# Tuning an antibody against a response regulator receiver protein

The target is a response regulator receiver protein from Virgisporangium.

Target sequence: MSRIVTMDGSPELAAELADVLPRQWRMSTDDPRWVDAIVLVRPDRMRVKRTRAEYPDTPILALVDHDAPVAEVVGVLEAGADACVRDGRPDLVGDHLRAYSGNTPRRFSAA

Starting antibody Fv (numbered sequentially per chain, with H: marking heavy and L: light residues; target residues have no prefix): VH: DVQLQESGPGLVKPSQSLSLTCSVTGYSITSGYSWSWIRQFPGNKLEWMGYIDYQGIERFNPSLKSRFSITRDTSKNQFFLKLNSVTTEDTATYYCTRTDGKTMAADFWGQGTSVTVSS VL: DIQLTQTTSSLSASLGDRVTISCRASQDVNKYLNWYQQKPDGTVKLLIYYASQLQSGVPSRFTASGSGRDYSLAISNLEQEDIATYFCQQTNKPPATFGGGTKLEIK

Predicted structure:
Amino acid sequence: MSRIVTMDGSPELAAELADVLPRQWRMSTDDPRWVDAIVLVRPDRMRVKRTRAEYPDTPILALVDHDAPVAEVVGVLEAGADACVRDGRPDLVGDHLRAYSGNTPRRFSAA
Amino acid sequence: DVQLQESGPGLVKPSQSLSLTCSVTGYSITSGYSWSWIRQFPGNKLEWMGYIDYQGIERFNPSLKSRFSITRDTSKNQFFLKLNSVTTEDTATYYCTRTDGKTMAADFWGQGTSVTVSS
Amino acid sequence: DIQLTQTTSSLSASLGDRVTISCRASQDVNKYLNWYQQKPDGTVKLLIYYASQLQSGVPSRFTASGSGRDYSLAISNLEQEDIATYFCQQTNKPPATFGGGTKLEIK
């Protein structure tokens, strides 16, 4: 079963992420309505809040600069991102998507 | 001028597989959009079954579980429905449609093909 | 799944009338609500997408509005060709779901 991840912004980052996607995942830059995960590139807090309001249940990953201050990381998580990944680590995006595919049960997530 | 046309058998026995073809003219199924199957039961209830998009990405209605698949033949500009282990509850008119990826609105519909599941 | 209710299953009106067909969603569908016309011969066409946007080639006497959970389709100056069943569809979340339909008849 295919899963769709969408990404705003950089074609270079999209190409890097496409190279590390788990098998069932496909990258879309066409902004489809039905998505299984969202990657936001350097979002501010308002962008994250708007995205969470539009997609209450969809995983949101925020990509930030390698040297982003801790306050920025905390801010995007507080605004509603499920994870924050620093630039230069596309492998971690792949790891998050793999977990979202439902192949790894959440510990204590339902309790 | 985009046209979609369903074809396939009108009668299928219970426990067999239903296979339908949608032939598309006037637009390449690899150029854009999502290519969907929608069925209408007796009594008019409509059910979205699933799509295969122009990139080959698939999404199915969970109600159909593993019984349903969509494939395509891009050289013939066709996409296909397969529904396994049919019962009389799968008796319906089957439509193929072209749908927009953002609104998920079906802007072109085939004429529909009636399928009866009966022994 | 998001349920859509069209409480009026059948509606009878005269030529030239204005009618309104309602659709209520079980939850907010954020204007991802489309309207279709199904003629008696089974052919289906899109009338309205994204709550209020008129599809190309559809007469301007078709209008629609709504937000949140409540949406409506209005047909002004009814014509004989408007004899059909009208369906709403939400596409906010998969799976897409349809209302039960409203059959319009002309007296």

Every structure and outcome here is a computational prediction, not a laboratory measurement.

## Design 1

Q: Is N to G at position L:30 expected to increase affinity?

A: No, little difference is expected, so the starting design stays. L:N30 in CDR-L1 hydrogen-bonds to E54, while glycine makes no lasting contact. That bond appears dispensable.

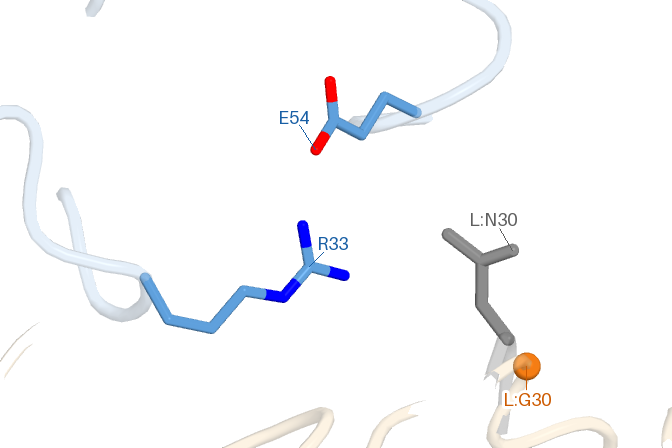
N (gray) to G (orange) at position L:30, with target residues R33 and E54 in blue. In every panel, a dashed line is a polar contact in that particular model; the discussion ignores those that don't recur across predictions.

## Design 2

Q: Are S to Y at position H:34 and Y to H at position L:32 likely to reinforce the interaction?

A: Yes, reinforcement is predicted, and both carry forward. In CDR-H1, H:Y34 grazes P32, where serine had no stable contact. In CDR-L1, histidine keeps tyrosine's packing against R33 and adds hydrogen bonds to R33 and E54. Either change could be responsible.

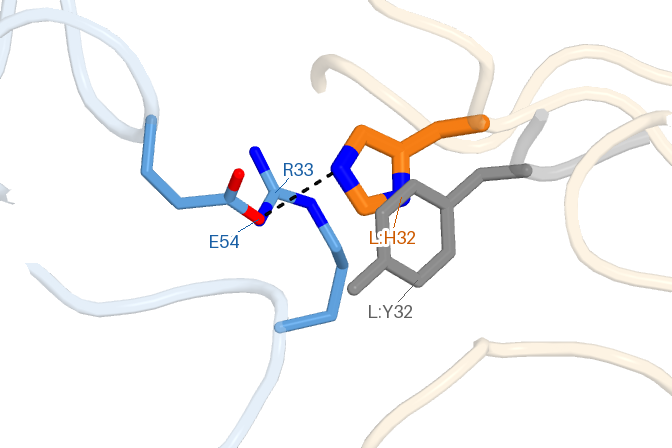
Y to H at position L:32, with R33 and E54.

## Design 3

Q: Do Y to F at position H:54 and T to V at position H:99 make a stronger binder?

A: No, it is predicted to be weaker than design 2. Lacking a hydroxyl, H:F54 in CDR-H2 loses the hydrogen bond to D30. Neither residue at H:99 in CDR-H3 steadily contacts the target, though an indirect effect is possible.

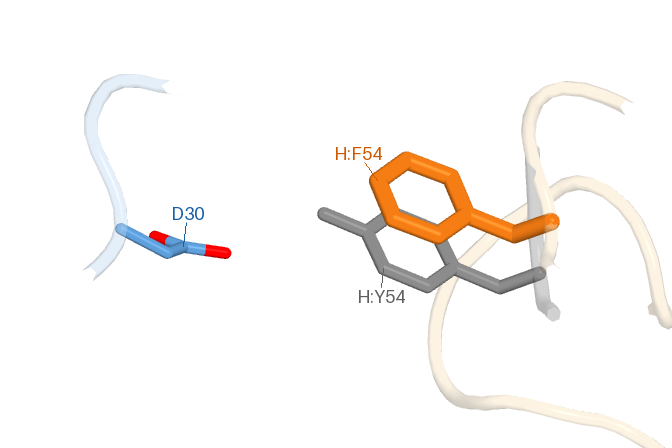
Y to F at position H:54, with D30.

## Design 4

Q: With R to G at position H:59 and N to Q at position L:92, does the binder hold on any differently?

A: Yes, its modelled hold loosens. Glycine strips CDR-H2 of a salt bridge to D36 and packing against W34. In CDR-L3, the longer glutamine loses asparagine's hydrogen bond to R33. The binder shifts, and its new contacts with R3 apparently do not compensate.

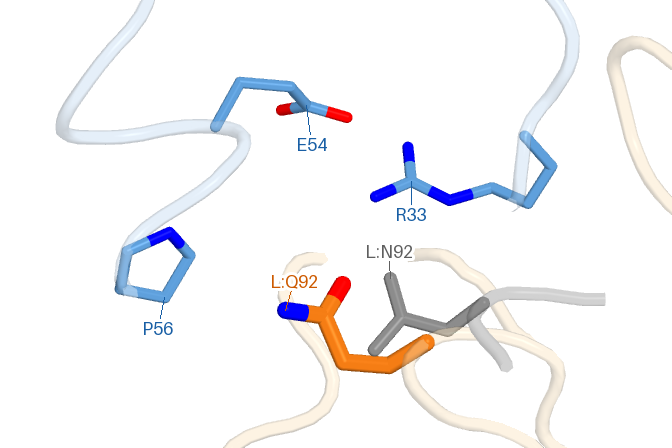
N to Q at position L:92, with R33, E54 and P56.

## Design 5

Q: How do Y to S at position H:54 and K to T at position H:102 fare against the best design so far?

A: They are predicted to fare worse, so design 2 stays. Serine loses the bond to D30, probably because its hydroxyl cannot reach. In CDR-H3, H:T102 only brushes D30, D31 and R33, as lysine does.

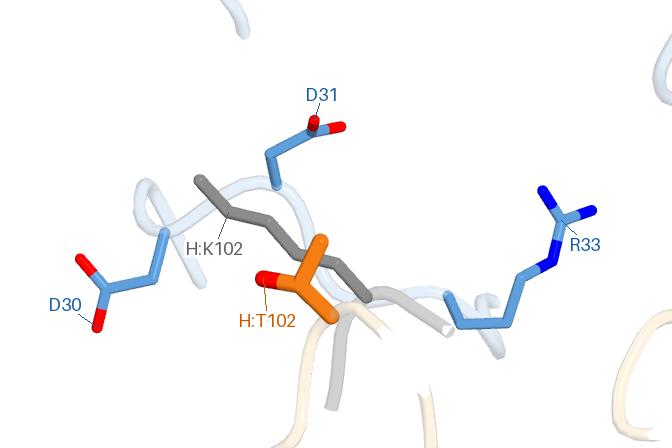
K to T at position H:102, with D30, D31 and R33.

## Design 6

Q: After Y to F at position H:54 and P to E at position L:94, does the binder attach better?

A: Yes, better attachment is predicted, and both are kept. H:F54 now rests against D30, while H:Y34 takes over the hydrogen bond and packs against P32. H:Q55 gains a bond to M27's backbone. In CDR-L3, glutamate lies against W34 as proline does. The same phenylalanine appears in design 3, so the accompanying change seems to matter.

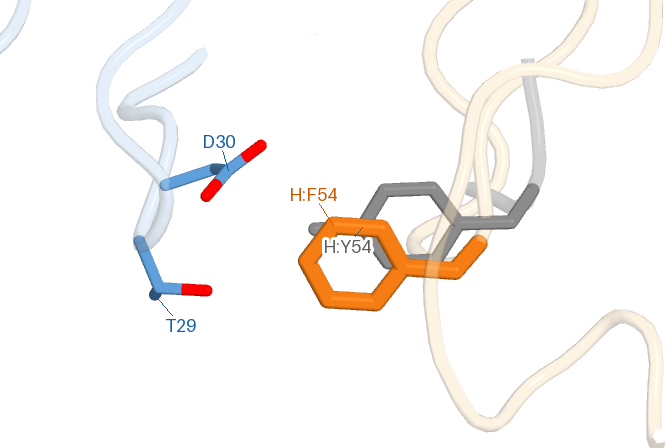
Y to F at position H:54, with T29 and D30.

## Design 7

Q: Are Y to A at position H:34 and E to M at position L:94 expected to increase affinity?

A: No, a decrease from design 6 is expected. Alanine gives up the hydrogen bond to D30 and the packing against D30 and P32. Methionine still meets W34, making the missing tyrosine the likelier cause.

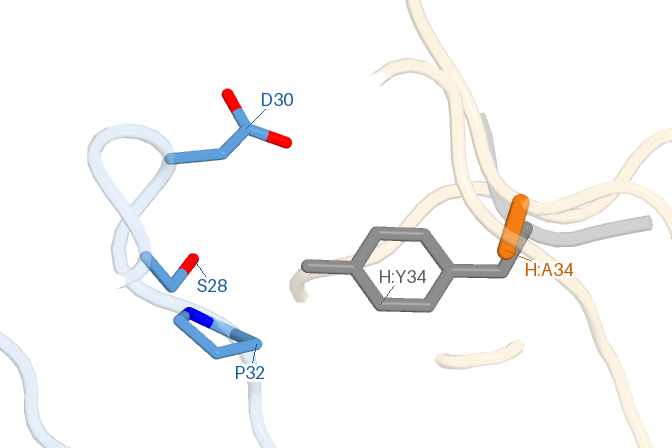
Y to A at position H:34, with S28, D30 and P32.

## Design 8

Q: Are E to L at position H:58 and H to E at position L:32 likely to reinforce the interaction?

A: No, it is predicted to be severely undermined, and the binder cannot be placed reliably. Beforehand, H:E58 in CDR-H2 skims M1 and S2, while L:H32 packs against and bonds to R33. Glutamate might seem a natural partner for arginine, but losing the ring may matter more.

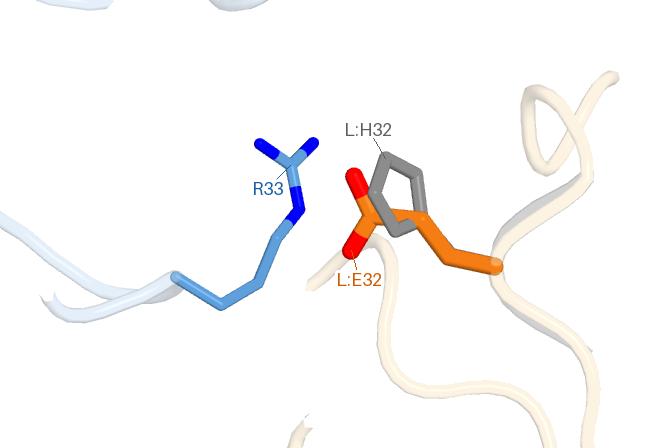
H to E at position L:32, overlaid on the earlier pose, with R33.

## Design 9

Q: Does I to W at position H:57 make a stronger binder?

A: No, it is computed to be weaker. H:I57 in CDR-H2 nestles against I4, R26 and S28, whereas tryptophan keeps only R26. H:Q55 also loses its bond to M27, suggesting the large ring fits poorly and disturbs its neighbours.

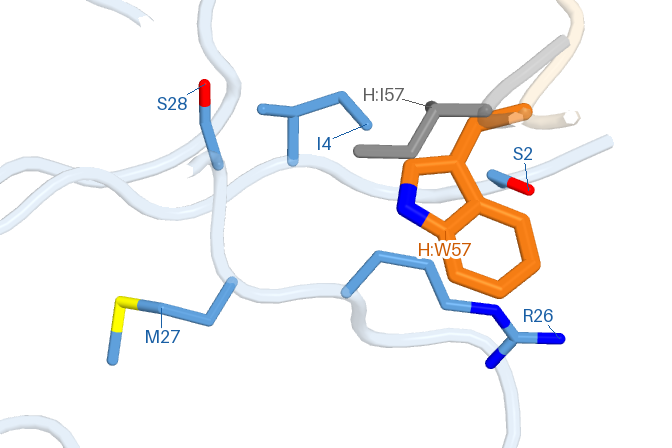
I to W at position H:57, with I4, R26 and S28.

## Design 10

Q: With H to Y at position L:32, does the binder hold on any differently?

A: Yes, it is predicted to hold better than design 6, becoming the best design so far. The restored tyrosine packs against R33 and moves the hydrogen bond from R33 to E54, perhaps through its longer reach. H:K102 gains a salt bridge to E54 and H:E58 a backbone bond to S2, while H:Q55 trades M27 for S28. In hindsight, H:Y34 probably drives design 2's gain.

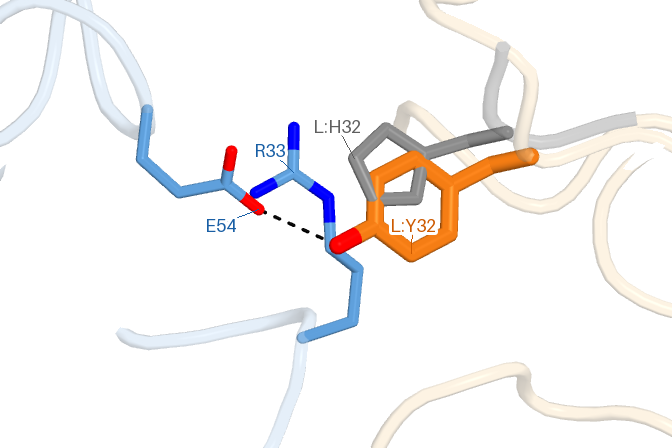
H to Y at position L:32, with R33 and E54.

## Design 11

Q: How do Y to F at position H:51 and K to S at position L:93 fare against the best design so far?

A: They fare worse in the prediction. H:F51 in CDR-H2 preserves the packing against W34, but serine removes CDR-L3's salt bridge to D57. The lost charge pair is the more obvious suspect.

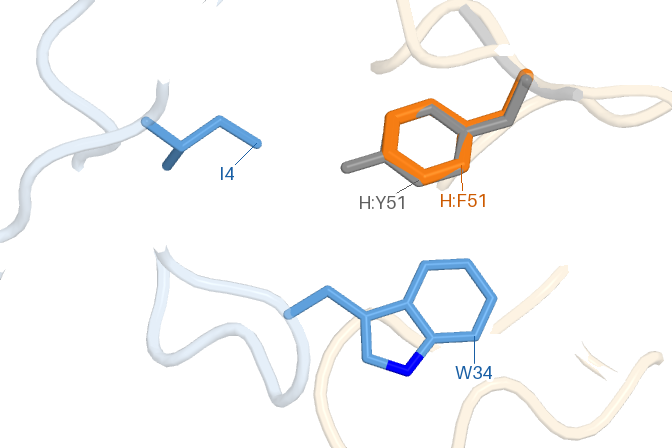
Y to F at position H:51, with I4 and W34.

## Design 12

Q: After Y to G at position H:34 and I to L at position H:57, does the binder attach better?

A: No, it is predicted to attach far less well. Leucine retains isoleucine's contacts with I4, R26 and S28, but glycine lets go of D30 and P32. That again points toward the tyrosine.

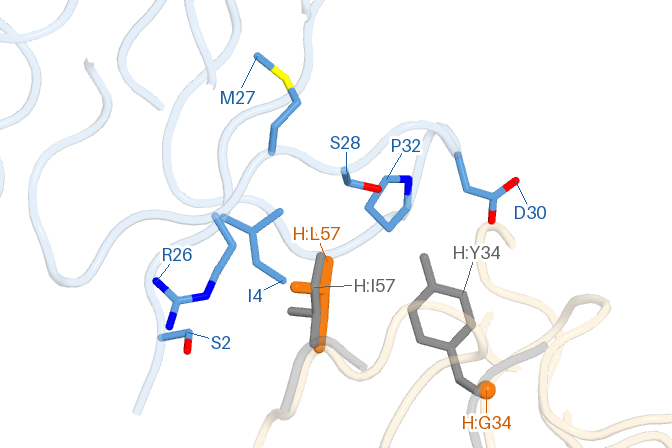
Y to G at position H:34 and I to L at position H:57, with I4, R26, S28, D30 and P32.

## Design 13

Q: Are T to V at position L:91 and P to V at position L:95 expected to increase affinity?

A: No, a large decrease is expected, with no dependable binding orientation. Beforehand, L:T91's backbone bonds to W34, which L:P95 only grazes. Valine offers the same backbone groups as threonine, so a reshaped CDR-L3 may be to blame.

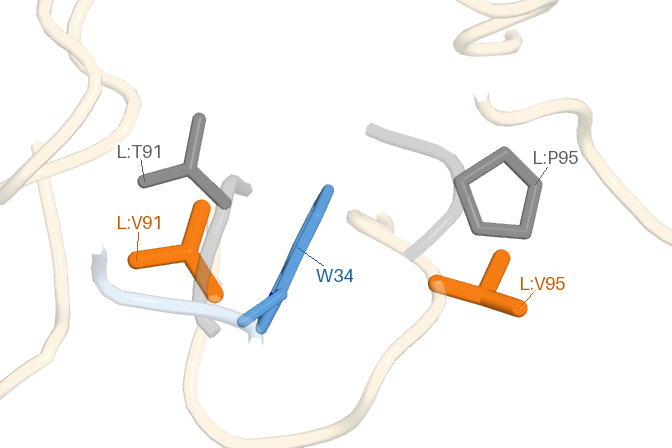
T to V at position L:91 and P to V at position L:95, with W34.

## Design 14

Q: Are Y to V at position H:34 and G to F at position H:56 likely to reinforce the interaction?

A: No, it is predicted to weaken. Valine, short and nonpolar, loses tyrosine's contacts with D30 and P32. Phenylalanine in CDR-H2 seems to offer little in return, merely brushing R26 as glycine does.

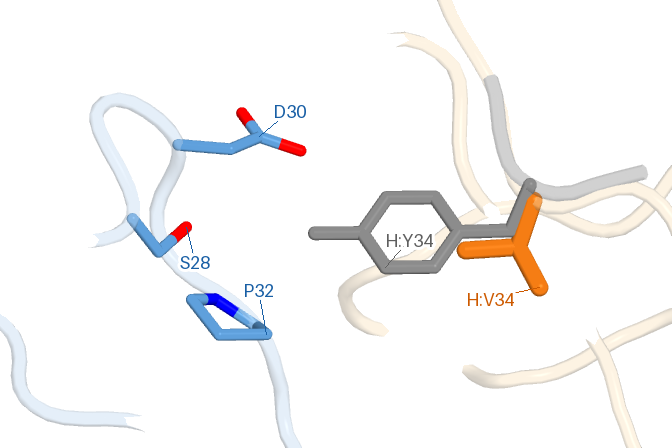
Y to V at position H:34, with S28, D30 and P32.

## Design 15

Q: Do Y to L at position L:32 and A to L at position L:96 make a stronger binder?

A: No, it is predicted to be far weaker, with no trustworthy pose. Leucine cannot reproduce L:Y32's ring against R33 or its bond to E54. In CDR-L3, it may crowd W34 where L:A96 fits. Both explanations are tentative.

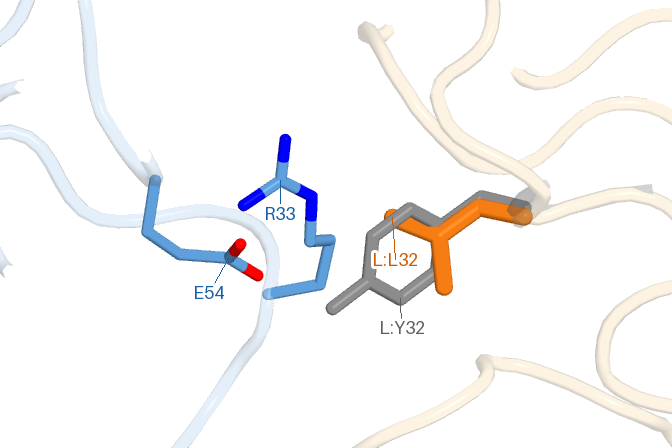
Y to L at position L:32, overlaid on the earlier pose, with R33 and E54.

## What this target wants

Design 10 is the overall best, predicted to bind far better than the start. It carries S to Y at position H:34, Y to F at position H:54 and P to E at position L:94.

Final sequence: VH: DVQLQESGPGLVKPSQSLSLTCSVTGYSITSGYYWSWIRQFPGNKLEWMGYIDFQGIERFNPSLKSRFSITRDTSKNQFFLKLNSVTTEDTATYYCTRTDGKTMAADFWGQGTSVTVSS VL: DIQLTQTTSSLSASLGDRVTISCRASQDVNKYLNWYQQKPDGTVKLLIYYASQLQSGVPSRFTASGSGRDYSLAISNLEQEDIATYFCQQTNKEPATFGGGTKLEIK

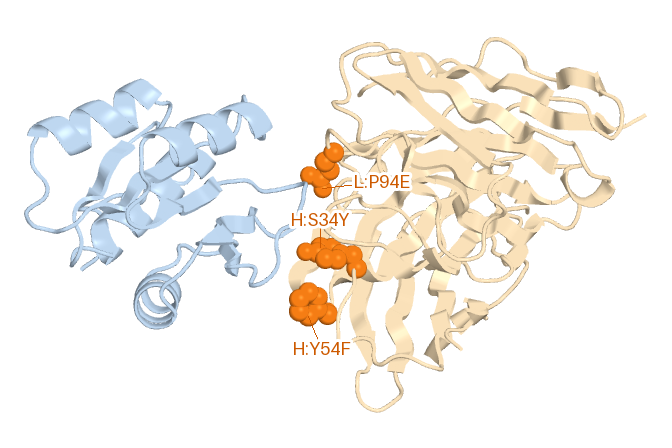
The final complex, with the target pale blue, the binder pale orange and changed side chains as orange spheres.

The predictions favor surrounding W34 with aromatic H:W48 and H:Y51, nonpolar H:M104, small L:A96, and L:E94, plus a backbone bond from L:T91. They favor tyrosine at H:34 for D30 and P32, alongside H:F54, and tyrosine at L:32 for R33 and E54. A medium-sized aliphatic residue suits H:57. Positive H:R59 and L:K93 pair with D36 and D57, while L:N92 and the H:G101 backbone bond to R33.

The predictions discourage shrinking H:34, removing the ring at L:32, putting tryptophan at H:57, dropping those salt bridges or disturbing CDR-L3 around W34. Most of these lessons come from paired changes, so the firmest are tyrosine over histidine at L:32 and isoleucine over tryptophan at H:57.